# Mutating a minibinder against a bacterial mRNA interferase

The target was a bacterial mRNA interferase: MKAGQGQVWRVNLDPTIGSEIRKTRPAVVVSPDELNAHLNTVVVVPLTSGRAYPFRIATKVQGKPGVAAVDQVRTIDKQRLVKRIKTLKAGELNPILDALVEMFSH

The starting binder was: MFELLDPEDRQFAEQLVEFVRKVFGEKSAREARRLAERAIRAGLGPKLAAVGFLIFQKIKAEN

Modelled complex:
């Protein structure tokens, strides 16, 4: 299963990897492809239905408004990736990456 | 020190250091490990996803 930067996936965040998938949520892969190609993990930013705030970038997934919650960035094992939904355009992805860098620029 | 991390953060940190060793060499791998361990000592373990991303960019820029 090949995960790429900018791809939106439904991900399983249950505590036990490999158990039955009960609930999935969308997240965008933000880790660089150099790492994605060689590591068993990816870094993702969850997409939520909340309002836009600092470090929460407005997005649309499956036609519904939402936000990329950059403050909730996390590492996940690739086994948690369930289904690819779409790949973000550069205009959608770049603000998320910029927010991630800005969050730790201080 | 990586054993103090949640399992997926530990997996990320260990594989990041090994990837840096393979691509950029032993000296860079020691630097990557040192930076990751410093972050953990400073209480940044829960944010290792972001810190590891920044460590990789720093090492890459130095090579």
């Amino acid at each position: 299963m090949k995960a790429g930067q900018g791809q939106v996936w439904r991900v399983n965040l249950d505590p036990t990897i490999g158990s039955e998938i009960r609930k999935t949520r969308p997240a965008v892969v933000v880790s660089p492809d150099e790492l994605n190609a060689h590591l068993n993990t990816v870094v993702v930013v969850p997409l939520t239905s909340g309002r836009a705030y600092p470090f929460r970038i407005a997005t649309k997934v499956q036609g519904k408004p939402g936000v990329a919650a950059v403050d909730q960035v996390r590492t996940i094992d690739k086994q948690r990736l369930v289904k690819r939904i779409k790949t973000l355009k550069a205009g959608e992805l770049n603000p998320i990456l910029d927010a991630l860098v800005e969050m730790f620029s201080h | 020190m990586f054993e103090l991390l949640d399992p997926e953060d530990r997996q990320f940190a260990e594989q990041l250091v090994e990837f840096v060793r393979k691509v950029f060499g032993e000296k860079s791998a020691r630097e990557a490990r040192r930076l990751a361990e410093r972050a953990i000592r400073a209480g940044l373990g829960p944010k290792l996803a972001a810190v590891g991303f920044l460590i990789f960019q720093k090492i890459k820029a130095e090579n």

None of these binders was made or assayed, so every structure and outcome is a prediction.

## 1. Gln11→Ser and Gln15→His

With Gln11→Ser and Gln15→His in the binder, the modelled complex appeared far less stable, and the starting sequence remained the working design. In helix 1, Gln11 had hydrogen-bonded to the target's Asp77, and Gln15 to the backbone of its Asn40. The mutant could not be placed reliably, perhaps because neither replacement matched glutamine's reach.

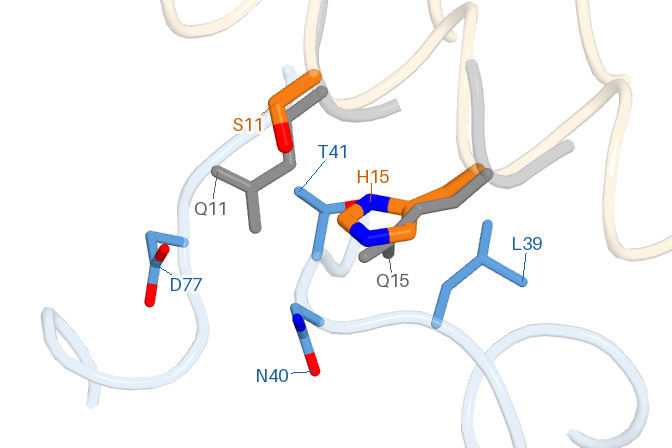
Gln11→Ser and Gln15→His overlaid on the earlier pose, with old side chains gray, new ones orange, and target Leu39, Asn40, Thr41 and Asp77 blue. Only one of the repeated predictions is pictured each time, with dashes for its possible hydrogen bonds; the description keeps to bonds found in a majority of the models.

## 2. Asp9→Asn and Ala49→Arg

Introducing Asp9→Asn and Ala49→Arg lowered predicted binding, and neither was kept. Asp9 had hydrogen-bonded to target Thr75, while Ala49, in helix 3, nestled against the target's strands at Val43, Val73, Arg74 and Thr75. The new pose was uncertain, but arginine may have been too large for that space.

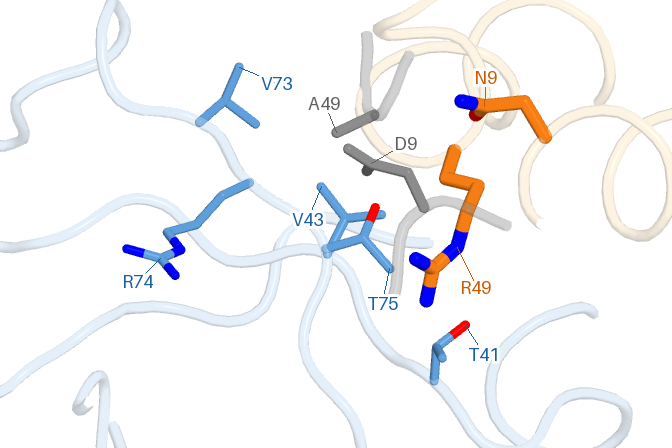
Asp9→Asn and Ala49→Arg with target Val43, Val73, Arg74 and Thr75.

## 3. Leu16→Ala and Lys60→Arg

The Leu16→Ala, Lys60→Arg mutant was expected to bind far less tightly than the working design. Leu16 had rested on target Leu35, and Lys60 had formed a salt bridge with target Glu34. No dependable pose emerged. Alanine offered less hydrophobic surface, and arginine kept the charge but changed its geometry, so either could have contributed.

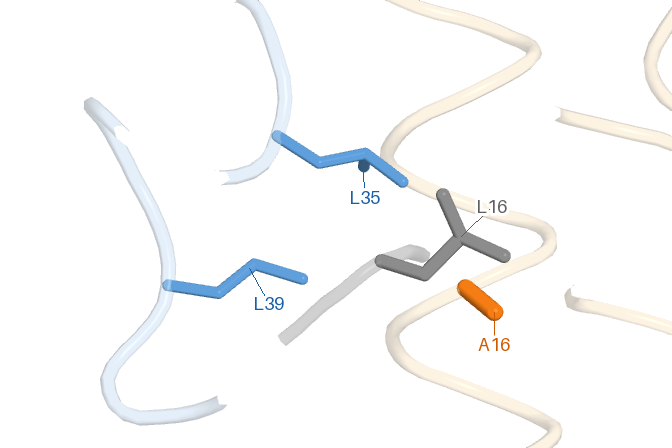
Leu16→Ala beside target Leu35 and Leu39.

## 4. Phe12→Asn and Phe56→His

The Phe12→Asn, Phe56→His variant lost much of its predicted affinity. Phe12 had covered target Leu39, Thr41, Val43 and Thr75, and Phe56 had lain against target Pro32, Glu34 and Leu35. Smaller, polar side chains probably suited these largely nonpolar patches poorly, though their contacts could not be established.

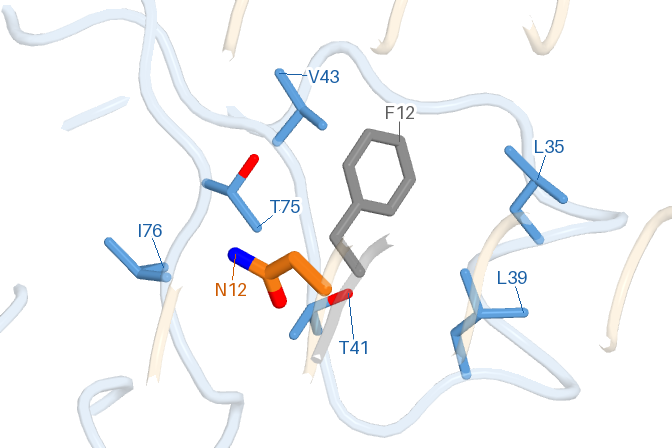
Phe12→Asn on the earlier pose, among target Leu39, Thr41, Val43 and Thr75.

## 5. Asp9→Leu and Lys60→Arg

The computed effect of Asp9→Leu and Lys60→Arg was a sharp fall in target engagement, with no clear binding mode. Leucine's side chain could not reproduce Asp9's hydrogen bond to target Thr75. Lys60→Arg, opposite target Glu34, had now appeared in two poor mutants, but never alone.

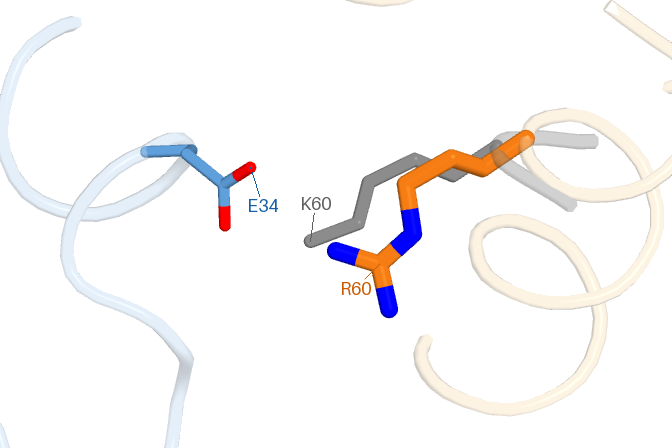
Lys60→Arg on the earlier pose, with target Glu34.

## 6. Ala49→Gly and Gln57→Asn

Carrying Ala49→Gly and Gln57→Asn, the modelled complex appeared about as stable as before, so the working design stood. Gly49 traded alanine's packing for a backbone hydrogen bond to target Thr75, and neither residue at binder position 57 made a lasting contact. The binder's Ala50 and Val51 reached target Val73 and Phe104, respectively, while its Phe12 left target Val43 and its Phe56 left target Pro32. These shifts may have cancelled out.

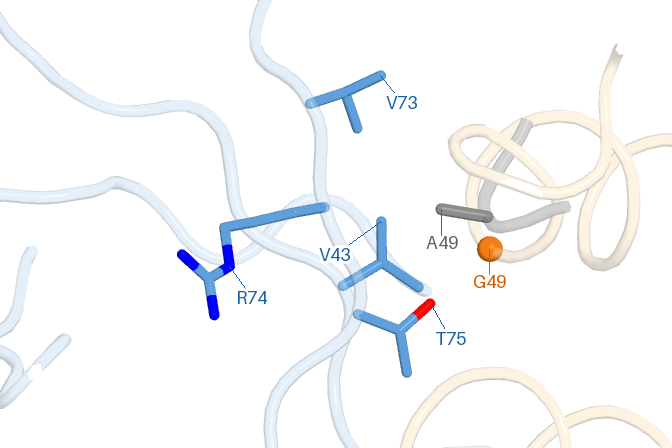
Ala49→Gly with target Val43, Val73, Arg74 and Thr75.

## 7. Glu8→His and Phe56→Lys

Introducing Glu8→His and Phe56→Lys greatly lowered predicted binding and left the pose unresolved. Glu8 had made a salt bridge with target Arg80 and a hydrogen bond to the backbone of target Asp77. Histidine lacked the negative charge, while lysine was probably a poor substitute for Phe56's ring against target Pro32 and Leu35.

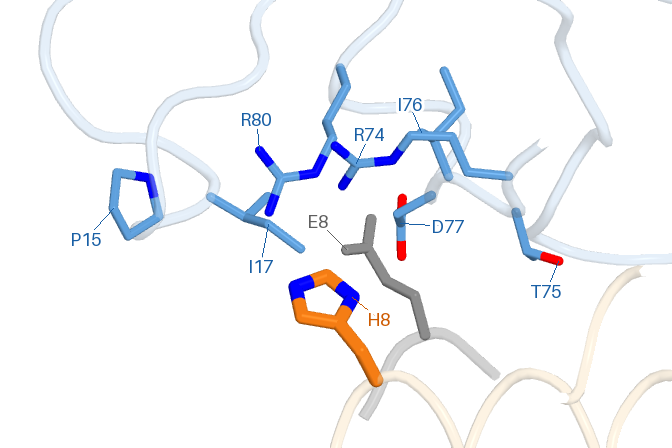
Glu8→His on the earlier pose, near target Ile76, Asp77 and Arg80.

## 8. Asp9→Asn and Leu48→Ile

The Asp9→Asn, Leu48→Ile mutant was expected to bind less tightly than the working design, and its placement was doubtful. Asparagine could in principle have kept the hydrogen bond to target Thr75, and Leu48 had no persistent partner on the target. The contacts did not explain this loss.

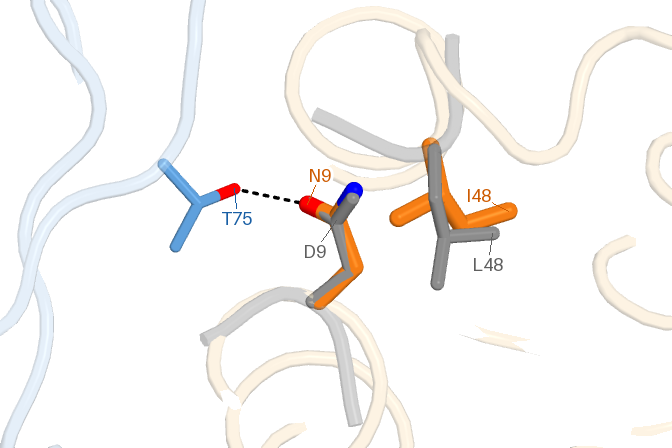
Asp9→Asn and Leu48→Ile with target Thr75.

## 9. Phe12→Ser and Leu54→Trp

The Phe12→Ser, Leu54→Trp variant suffered a large loss of predicted affinity. Serine removed the ring that had spanned target Leu39 and Val43, and tryptophan added bulk where Leu54 had met target Phe104. A gap at one site and crowding at the other were plausible, but no reliable pose confirmed either.

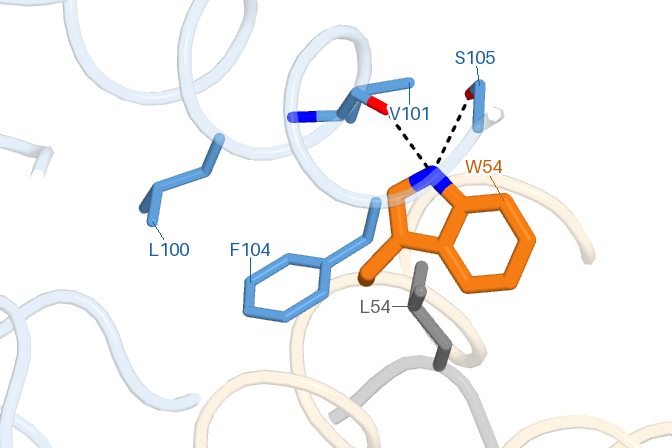
Leu54→Trp near target Leu100, Val101, Phe104 and Ser105.

## 10. Phe12→Tyr and Phe19→Asn

With Phe12→Tyr and Phe19→Asn, computed target engagement was much reduced, and the binder found no definite position. Phe19 had lain along a target helix and the adjoining loop, touching Glu34, Leu35, His38 and Leu39. Asparagine probably covered less of that surface, while Tyr12's hydroxyl may have been costly to bury near target Val43.

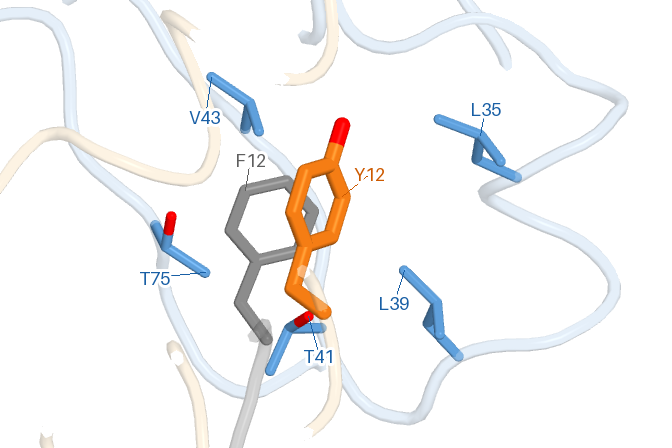
Phe12→Tyr among target Leu35, Leu39, Thr41, Val43 and Thr75.

## 11. Leu48→Ile and Phe53→Ile

Carrying Leu48→Ile and Phe53→Ile, the modelled complex appeared far more stable, and this mutant became the working design. Phe53, in helix 3, had touched only the target's Pro32, whereas Ile53 also reached its Val30, Ser31 and Val43. The smaller, branched side chain seemed to fit where a flat ring had not. Ile48 made no steady contact, although an indirect contribution could not be excluded.

Elsewhere, the binder's Val51 gained packing against target Phe104, its Gln11 lost the hydrogen bond to target Asp77, and its Ala49 parted from target Val73.

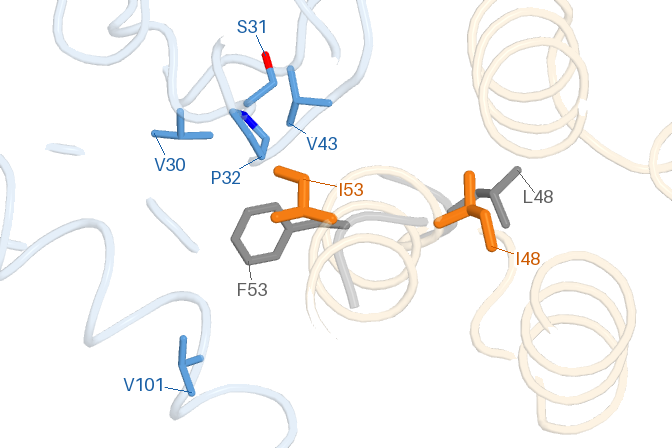
Leu48→Ile and Phe53→Ile with target Val30, Ser31, Pro32 and Val43.

## 12. Leu16→Lys and Ala49→Ser

Introducing Leu16→Lys and Ala49→Ser into the new working design sharply lowered predicted binding. Lysine brought a charge to where Leu16 had touched target Leu35, and serine added a hydroxyl where Ala49 had met target Val43, Arg74 and Thr75. Either polar group may have been hard to bury, though the new arrangement was unclear.

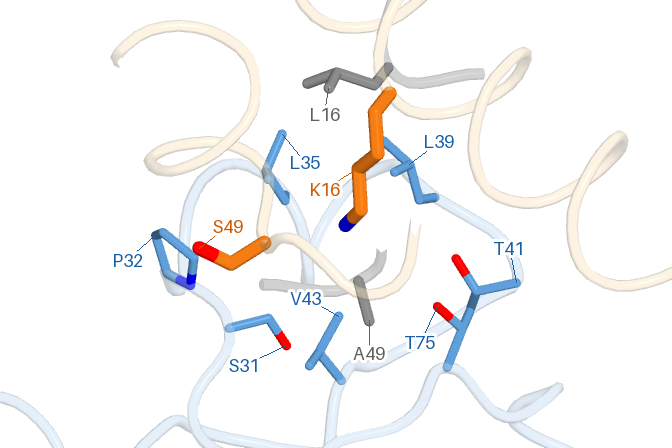
Leu16→Lys and Ala49→Ser on the earlier pose, with target Leu35, Val43 and Thr75.

## 13. Phe19→Arg and Ala50→Ile

The Phe19→Arg, Ala50→Ile mutant was expected to bind far more weakly than the working design and yielded no trustworthy pose. A flexible, charged side chain replaced the ring lying on target Leu35 and His38. Isoleucine may also have overfilled the space where Ala50 had met target Phe104.

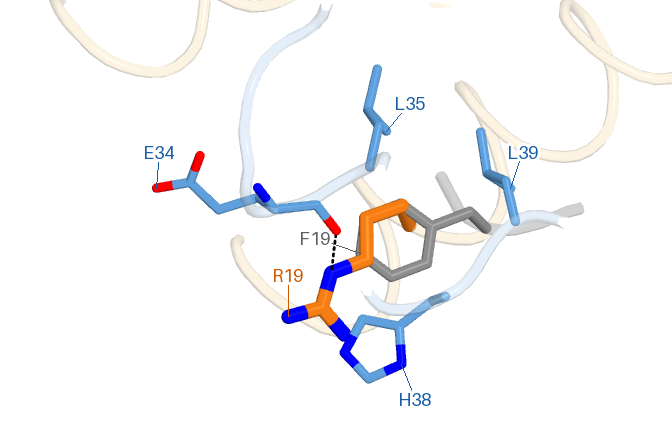
Phe19→Arg beside target Glu34, Leu35, His38 and Leu39.

## 14. Asp9→Pro and Leu44→Phe

Under Asp9→Pro and Leu44→Phe, computed target engagement dropped steeply, leaving the new contacts unknown. Proline removed the side chain that had hydrogen-bonded to target Thr75 and may have distorted helix 1. Leu44, in a binder loop, had only grazed target Phe104, which said little about its replacement.

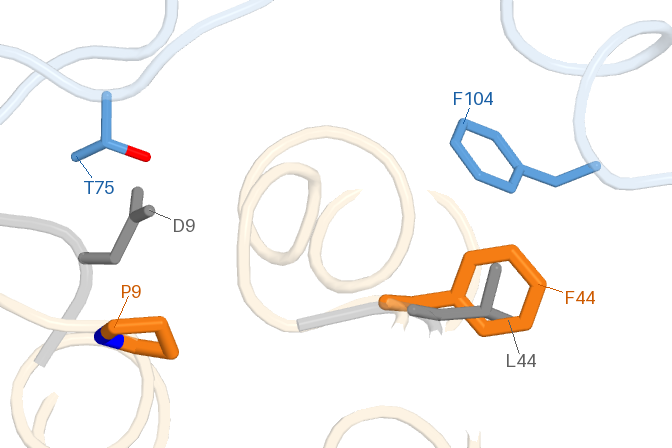
Asp9→Pro and Leu44→Phe with target Thr75 and Phe104.

## 15. Phe19→Tyr and Lys47→Arg

With Phe19→Tyr and Lys47→Arg, the modelled complex appeared roughly as stable as before, and neither mutation was adopted. Tyr19 preserved the packing against target Glu34, Leu35, His38 and Leu39, suggesting that either aromatic ring could serve. In the binder's loop, Arg47 still leaned on target Phe104 but lacked lysine's hydrogen bond to the backbone of target Asp71.

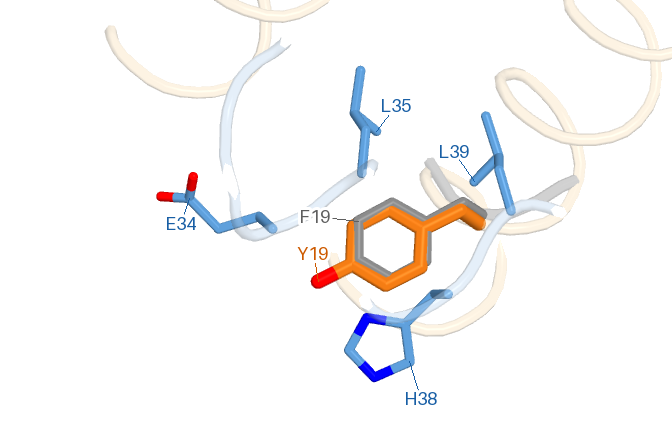
Phe19→Tyr beside target Glu34, Leu35, His38 and Leu39.

## 16. Asp9→Asn and Ala49→Gly

Introducing Asp9→Asn and Ala49→Gly raised predicted binding, and both entered the working design. Asn9 kept the hydrogen bond to target Thr75, while Gly49 only brushed target Val43 and Thr75. The binder's Lys47 gained a hydrogen bond to the backbone of target Val73, and its Ala50 now packed against that valine. Its Phe12, Phe19 and Val51 lost touch with target Thr41, Leu39 and Phe104, respectively.

Removing a methyl group may have let helix 3 settle closer to the target's strand. Both mutations had appeared earlier in pairs that brought no gain, however, so the benefit seemed to depend on their combination or on the surrounding sequence.

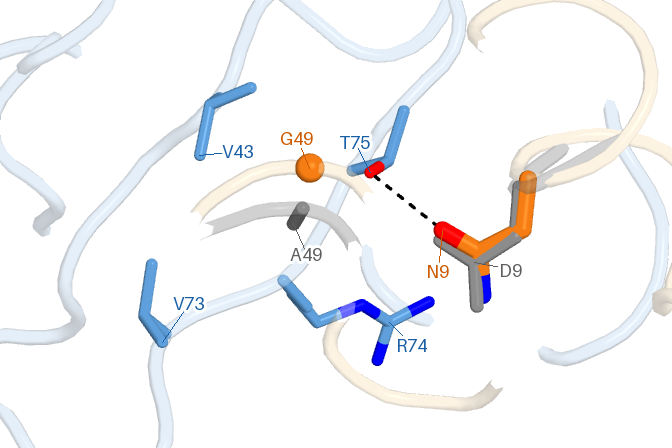
Asp9→Asn and Ala49→Gly with target Val43, Val73, Arg74 and Thr75.

## 17. Gly45→Lys and Lys47→Phe

The Gly45→Lys, Lys47→Phe variant roughly kept its predicted affinity and was not carried forward. Binder position 45 made no steady contact either way. Phe47 still packed against target Phe104 but gave up lysine's hydrogen bonds to the target backbone at Asp71 and Val73, suggesting that nonpolar contact could suffice here.

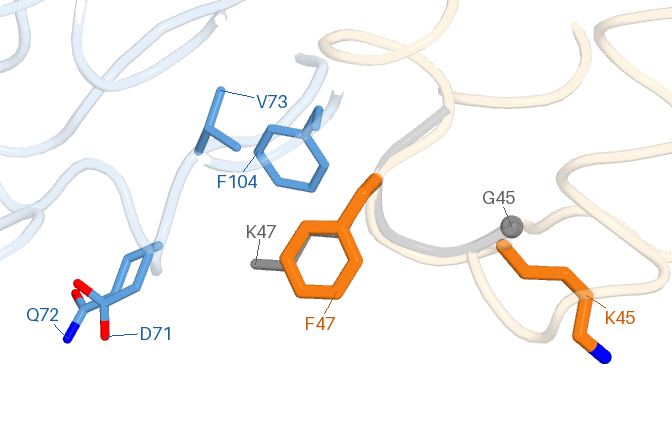
Gly45→Lys and Lys47→Phe with target Asp71, Gln72, Val73 and Phe104.

## 18. Phe12→Val and Gln15→Ala

The Phe12→Val, Gln15→Ala mutant was expected to bind far less tightly than the working design, and it lacked a settled pose. Valine, although hydrophobic, was probably too short to span target Leu39, Val43 and Thr75 as Phe12 had. Alanine also forfeited Gln15's hydrogen bond to the backbone of target Asn40.

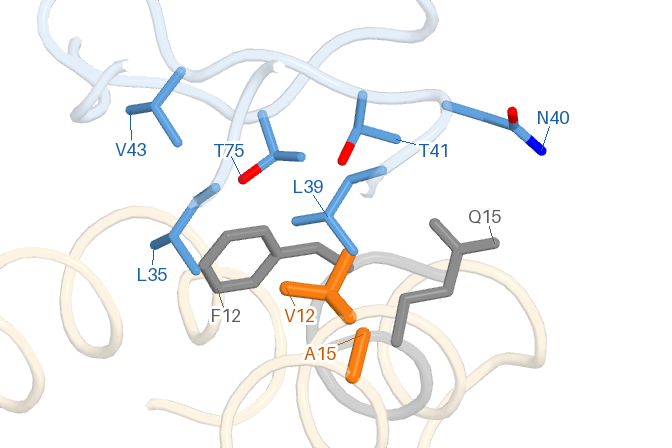
Phe12→Val and Gln15→Ala with target Leu39, Asn40, Val43 and Thr75.

## 19. Gly45→Lys and Gln57→Lys

With Gly45→Lys and Gln57→Lys, computed target engagement was comparable to that of the working design, which was retained. Lys45 found no stable partner, and Lys57 skimmed target Val101 where Gln57 had skimmed target Pro32. Both positions seemed peripheral, and the binder's Lys47 lost its hydrogen bond to target Val73 at no evident cost.

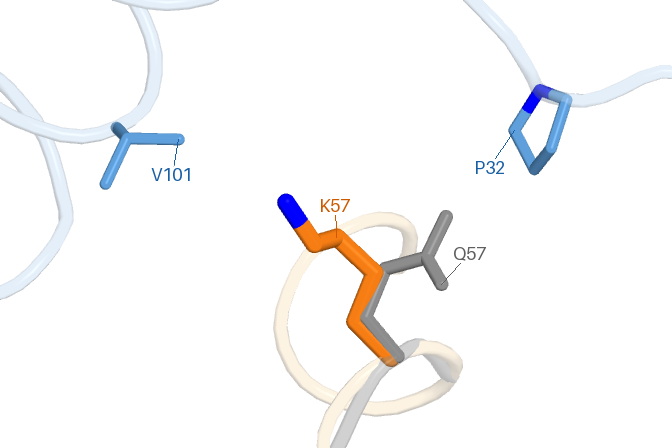
Gln57→Lys with target Pro32 and Val101.

## The final design

The best design was mutant 16, which carried Asp9→Asn, Leu48→Ile, Ala49→Gly and Phe53→Ile and was predicted to bind far better than the start, with a confidently modelled interface.

Its sequence was: MFELLDPENRQFAEQLVEFVRKVFGEKSAREARRLAERAIRAGLGPKIGAVGILIFQKIKAEN

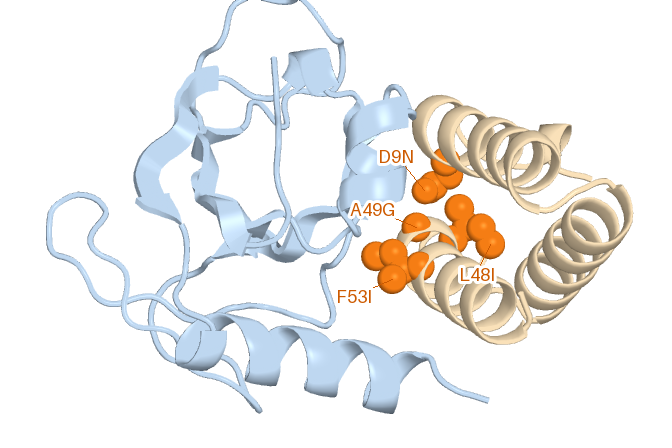
The whole final complex, with the target pale blue, the binder pale orange and side chains that differ from the start as orange spheres.

## What this target wants from a binder

The predictions favored hydrophobic coverage of the target's Pro32, Leu35, Leu39 and Val43. On the binder, that meant phenylalanine at 12 and 56, leucine at 16, phenylalanine or tyrosine at 19, and a compact, branched isoleucine at 53, which arrived together with Ile48. Target Phe104 was covered by the binder's Ala50, Leu54 and a large side chain at 47, where lysine, arginine and phenylalanine all served.

Around that core, the favored polar pairings were binder Glu8 with target Arg80 and Asp77, binder Asn9 or Asp9 with target Thr75, binder Gln15 with the backbone of target Asn40, and binder Lys60 with target Glu34. Binder position 49 fared best as glycine or alanine, while 45 and 57 tolerated change.

Because mutations came in pairs, these individual preferences remained inferences. Taken together, the predictions argued against replacing Phe12, putting charged or small polar residues on the hydrophobic face, enlarging positions 49, 50 or 54, and giving up the hydrogen bond at position 9.